Tuning a minibinder against a fungal formyltransferase

The target is phosphoribosylglycinamide formyltransferase 1 from Hypocreomycetidae: MHMQLLERKKQASLGNGQEKPDLIVLAGWMHVFSTSFLEPLEKAGVKIINLHPALPGEFDGARAIERAFEELKAGRIKRTGIMAHYVIDEVDRGEPIITQEIEWNGEELEDLEKKIHSYEHGLIVRATAIVAKAIVDKRDI

The starting design is a 77-residue minibinder: MSSFVLPVYPPKLTKKQARELLKKIRKAKNDKEKQEVMHKFLKENFPDIAKRIEGLNEEFKKILYNMFEDQTKLVLQ

The predicted pose of the binder on its target:
Amino acid sequence: MHMQLLERKKQASLGNGQEKPDLIVLAGWMHVFSTSFLEPLEKAGVKIINLHPALPGEFDGARAIERAFEELKAGRIKRTGIMAHYVIDEVDRGEPIITQEIEWNGEELEDLEKKIHSYEHGLIVRATAIVAKAIVDKRDI
Amino acid sequence: MSSFVLPVYPPKLTKKQARELLKKIRKAKNDKEKQEVMHKFLKENFPDIAKRIEGLNEEFKKILYNMFEDQTKLVLQ
Repeated sequence: MHMQLLERKKQASLGNGQEKPDLIVLAGWMHVFSTSFLEPLEKAGVKIINLHPALPGEFDGARAIERAFEELKAGRIKRTGIMAHYVIDEVDRGEPIITQEIEWNGEELEDLEKKIHSYEHGLIVRATAIVAKAIVDKRDI
Repeated sequence: MSSFVLPVYPPKLTKKQARELLKKIRKAKNDKEKQEVMHKFLKENFPDIAKRIEGLNEEFKKILYNMFEDQTKLVLQ
């Protein structure tokens, strides 16, 4: 197989309704992914990662930042975080790729949300690069 | 060597938009009609998202529309 052909197909695939991503990056989705949803992606060789605004095992599901804020205010935790993870059929329970702890310095909820969101772009870019490199390296075996 | 990466963000629906969309989805007789209803809604209200979906093959479009339907239901909970 010619590497130039693959590059030409990439260049020629603009907007024709035939595109197949290697990696889907989700941000802000609170979807429970069923087997019927995930199985076609696995068969197609498509990886899915998701950004969740909490550390692994913490505040799974909706309103994670708000729920973390309630725990911080109560003194039950001292920090929160964000992570990028692989998607499986349990919400926010897929294998972590990158985590980032985020300290709470007494900010109110709105400012905590802004701080957490400020880390998201950098985390998504790094997680995407890790997974994309892994996809490419596996093809070269 | 490069990868094709597709970033997807959920549209931020109002409760009014979600109720209106779900009423139309309920009237659809099959998955194809549901996708057409949802795609028209995205073209009218979130055209940047609609453009990103239009280039994908039908398997991935179906996946993303199922996610959109589920996210729409969550807006009303």

The binder lays a strand, F4 to Y9, alongside the target's L23 to A27, pairing with it through backbone hydrogen bonds. The binder's fourth helix rests on a largely hydrophobic target surface that includes W29, F37 and L41, while the loop before that helix hydrogen bonds to the target's G17 to E19. Nothing here has been measured, and structures and outcomes alike are predictions. Each candidate is built on the running best, initially the starting design.

The first candidate combines F4Y, P7A and V8D. F4 lies against the target's E19 to P21, P7 grazes its V25, and V8 pairs with its strand while touching L26 and W29. In a word, the prediction is worse. No reliable pose emerges. A charge among hydrophobic side chains makes V8D a suspect, but the three mutations can't be separated.

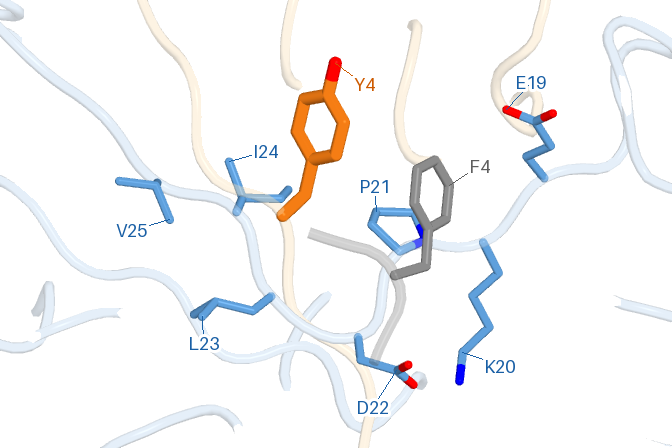
F4Y overlaid on the earlier pose near target residues E19 to V25, with the old side chain gray, the new one orange and the target's residues blue. Only one of the repeated predictions is pictured each time, with dashes for its possible hydrogen bonds; the text counts only contacts that most of the models share.

Next is Q71E. The glutamine touches the target's W29 and hydrogen bonds to the backbone of its M30. The variant is predicted to perform on par with the running best, so it isn't kept. Its pose is too uncertain to show how the glutamate is accommodated.

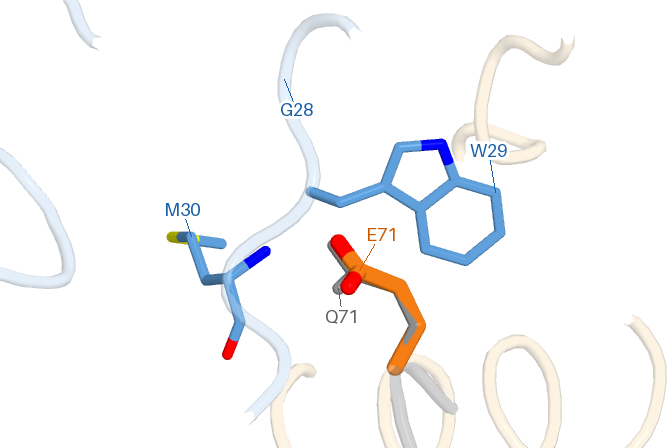
Q71E overlaid on the earlier pose, with target residues G28, W29 and M30.

S2D changes a serine that only skims the target's D22, V136 and R139. Engineered into the running best, it preserves predicted binding and is set aside. The backbone of D2 hydrogen bonds to R139, which apparently adds little at this edge of the interface.

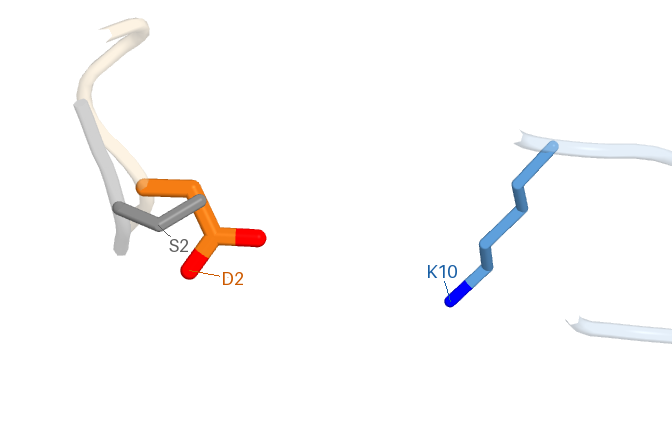
S2D with the target's K10.

P7T, L56A and M67V come together. P7 and L56 make only glancing contact, whereas M67 nestles among the target's L26, W29, H31, F33 and F37. Introducing the trio decreases predicted affinity and leaves no dependable pose. Valine may be too short to fill methionine's place, though either other mutation could contribute.

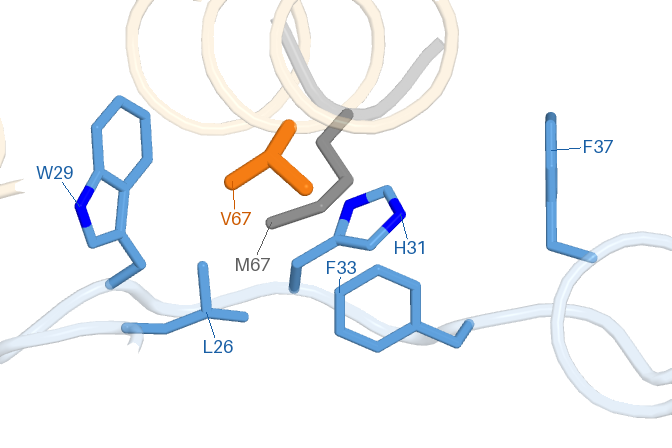
M67V with target residues L26, W29, H31, F33 and F37.

L56W enlarges the loop leucine that brushes the target's G17 to E19 and P21. My one-word summary of the prediction is worse. The model can't place this binder with confidence, and perhaps the loop has no room for tryptophan.

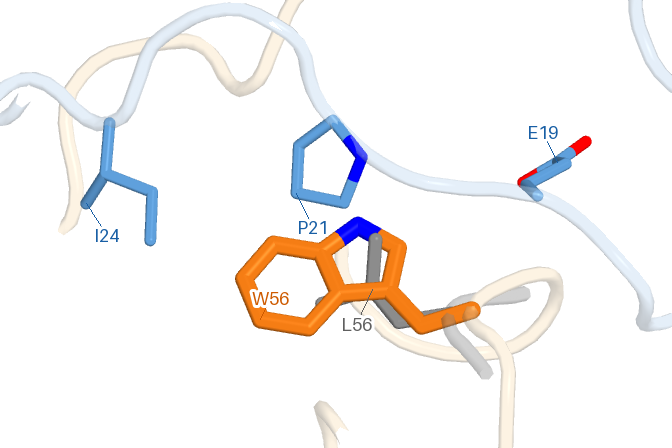
L56W with target residues E19, P21 and I24.

Next door, N57K replaces an asparagine that touches the target's Q18 and makes backbone hydrogen bonds with its G17 and E19. This variant is predicted to outperform the running best, and takes its place. K57 keeps the Q18 and E19 contacts but drops the bond to G17, and the binder's V8 loses its bond to the target's A27. These contacts don't explain the gain.

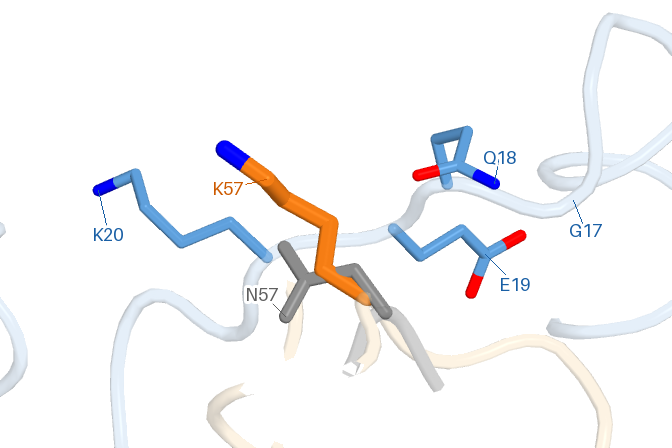
N57K with target residues G17 to K20.

L56G removes a side chain that now rests on the target's E19. The mutation loosens modelled binding, and the pose is uncertain. Glycine may leave the loop too floppy. Since tryptophan also fares poorly, a medium-sized side chain seems to suit this position.

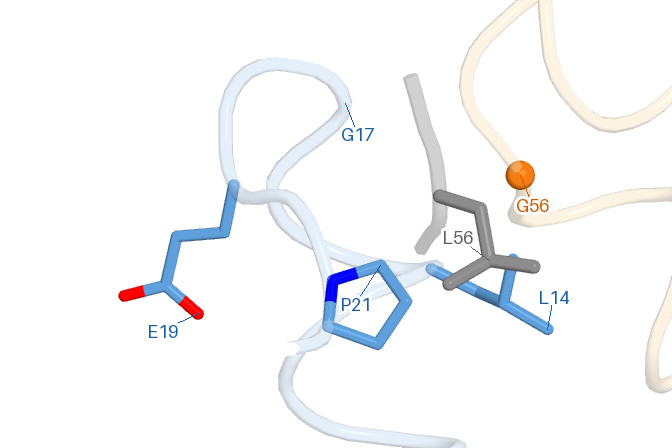
L56G with target residues L14, G17, E19 and P21.

D70L swaps out a fourth-helix aspartate that lies against the target's H31. Introducing it sharply decreases predicted affinity. There is no trustworthy pose to inspect, but a polar residue may be a better neighbor for that histidine.

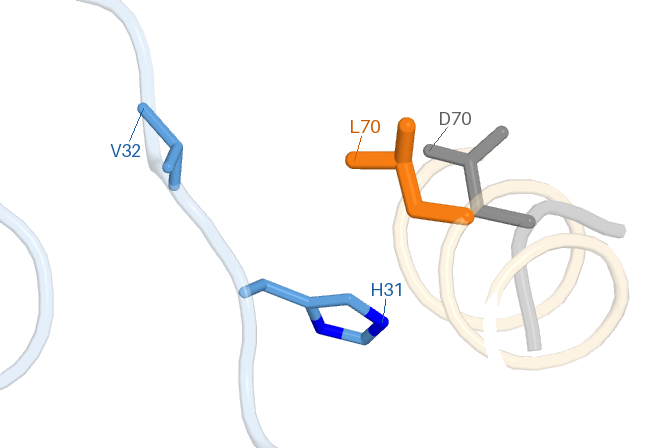
D70L with target residues H31 and V32.

V8L lengthens a strand residue that currently hydrogen bonds through its backbone to the target's V25 and W29, and also leans on W29. If I had to sum up the prediction, it'd be far better, and V8L is carried forward. L8 recovers the A27 backbone bond and L26 contact seen in the starting design, and the binder's F68 now meets W29. Leucine's extra reach probably fills this hydrophobic spot more snugly.

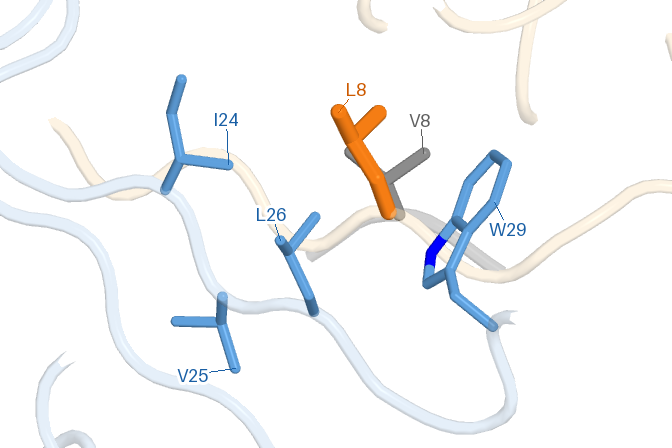
V8L with target residues I24, V25, L26 and W29.

P10Y replaces the proline just past the strand, which sits against the target's G28 and W29. The variant performs far worse than the running best in the prediction. The binder adopts a different pose, with Y10 on the target's K20, suggesting that the large ring doesn't fit the original location.

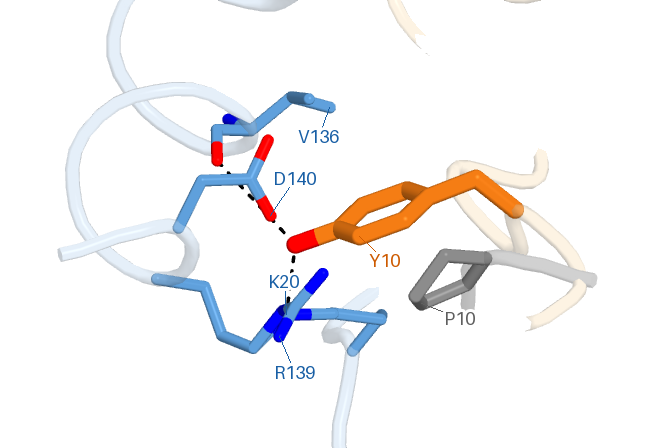
P10Y with the two binders superimposed, showing target residues K20, V136, R139 and D140.

The next candidate carries S3I, P10A and Q35M. S3 touches the target's D22, P10 sits on its G28 and W29, and Q35 has no consistent contact. Together they tighten predicted binding, and all three join the running best. I3 reaches the target's A132 and I135 as well as D22. A10 keeps proline's contacts and adds a backbone bond with the target's A27, plausibly because alanine has the amide hydrogen that proline lacks. The binder's P11 also settles onto W29, while M35 just grazes the target's L14. No single mutation can claim the credit.

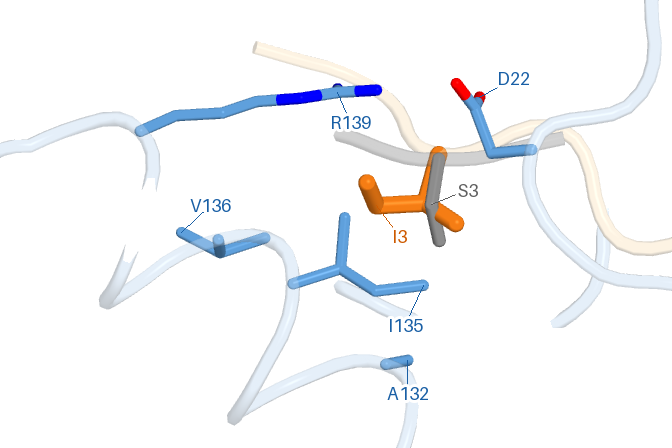
S3I with target residues D22, A132, I135, V136 and R139.

F4K, G55T and Q71Y follow. F4 covers the target's E19 to P21, G55 bonds to the backbone of its Q18 and E19, and Q71 touches its W29 and M30. Introducing them leaves computed affinity about the same, so they aren't adopted. K4 forms a salt bridge with E19 and T55 adds a hydrogen bond to it, but K4 gives up the target's K20 and Y71 loses the hydrogen bond to M30. Gains and losses may cancel.

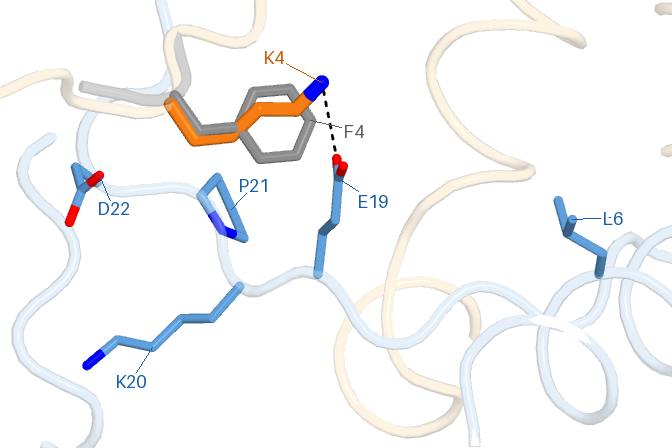
F4K with target residues L6 and E19 to D22.

I3H alters the isoleucine lying against the target's D22, A132 and I135. The predicted verdict, in brief, is far worse. No convincing pose results. The more polar histidine is probably a poor match for the nonpolar patch at A132 and I135.

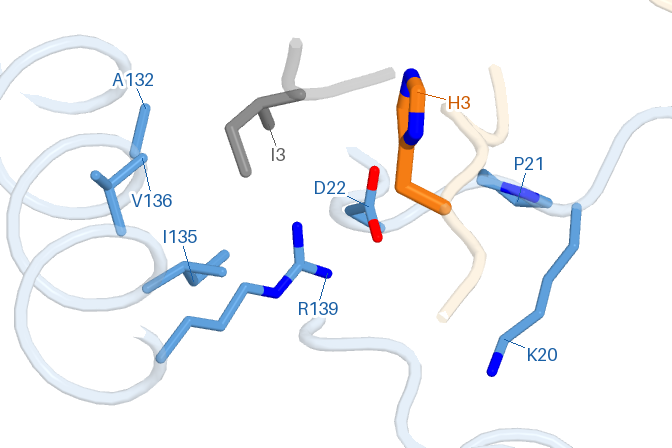
I3H overlaid on the earlier pose, with target residues including D22, A132 and I135.

M1L changes the binder's first residue, which scarcely reaches the target's V136 and D140. The variant is expected to perform worse than the running best. L1 moves onto the target's D22, A132 and I135, where it may compete with the binder's I3. Elsewhere the binder's L56 gains contact with P21, but its L8 slips off W29 and its F60 off V46.

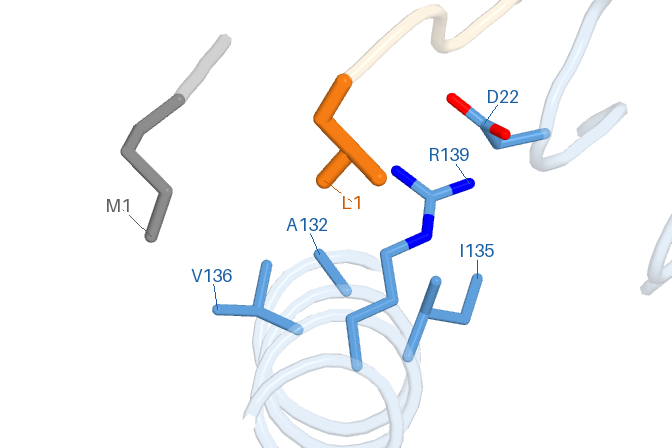
M1L with the two binders superimposed, showing target residues D22, A132, I135, V136 and R139.

K43A, E54S and V75I arrive as a set. E54 forms a salt bridge with the target's K10, while K43 and V75 lightly brush its A12 and M30. The set preserves modelled binding, and the running best stands. S54 only skims the target's G17, and A43 and I75 make no lasting contact, so the salt bridge looks dispensable.

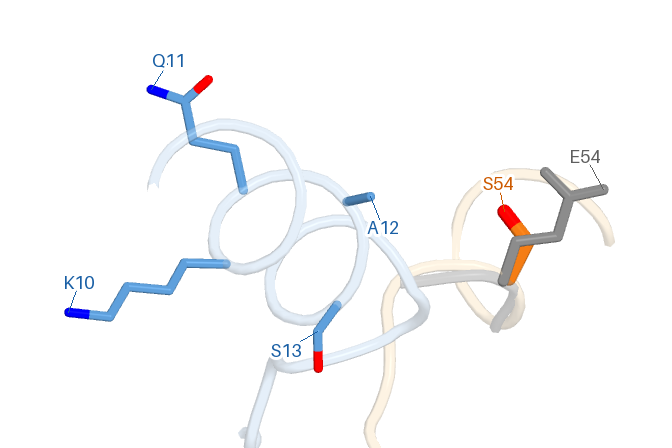
E54S with target residues K10 to S13.

L8K puts a charge where leucine pairs with the target's strand and touches its L26 and W29. Introducing it decreases predicted affinity. The pose shifts, K8 forms a salt bridge with the target's E120, and the binder's I3 and F4 lose contacts. Lysine seems to seek a charged partner at the expense of the hydrophobic fit.

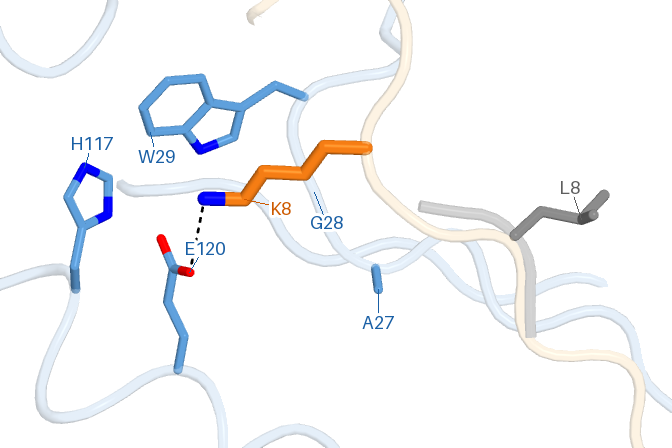
L8K with the two binders superimposed, showing target residues A27, G28, W29, H117 and E120.

The best design overall carries S3I, V8L, P10A, Q35M and N57K, and is predicted to bind far better than the start, with a confidently modelled interface: MSIFVLPLYAPKLTKKQARELLKKIRKAKNDKEKMEVMHKFLKENFPDIAKRIEGLKEEFKKILYNMFEDQTKLVLQ

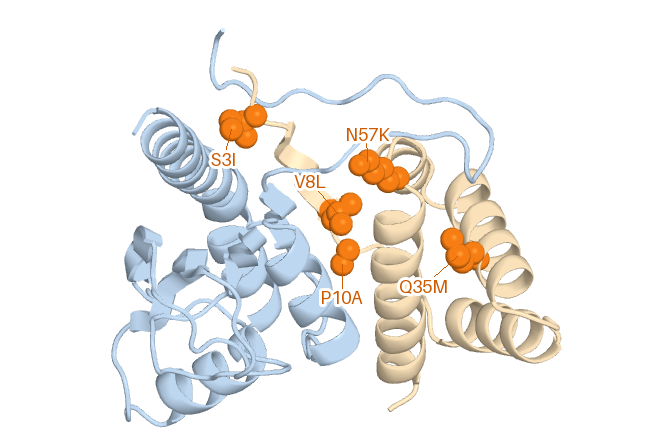
The whole final complex, with the target pale blue, the binder pale orange and side chains that differ from the start as orange spheres.

The predictions favor a binder that pairs its strand with the target's L23 to A27 and flanks that pairing with well-sized nonpolar side chains. The clearest preference is leucine at binder position 8, against the target's L26 and W29. Isoleucine at 3, by the target's A132 and I135, and a small alanine at 10 also look suitable, though their benefit is seen only in combination. In the binder's loop, L56 and K57 are favored. On its fourth helix, F60, I63, M67 and F68 cover the target's hydrophobic surface, and D70 is best left polar.

The predictions argue against charge at binder position 8, histidine at 3, a bulky ring at 10, either extreme of size at 56, and leucine at 1 or 70. Salt bridges come and go without evident benefit, so backbone pairing and hydrophobic fit look like the better investment.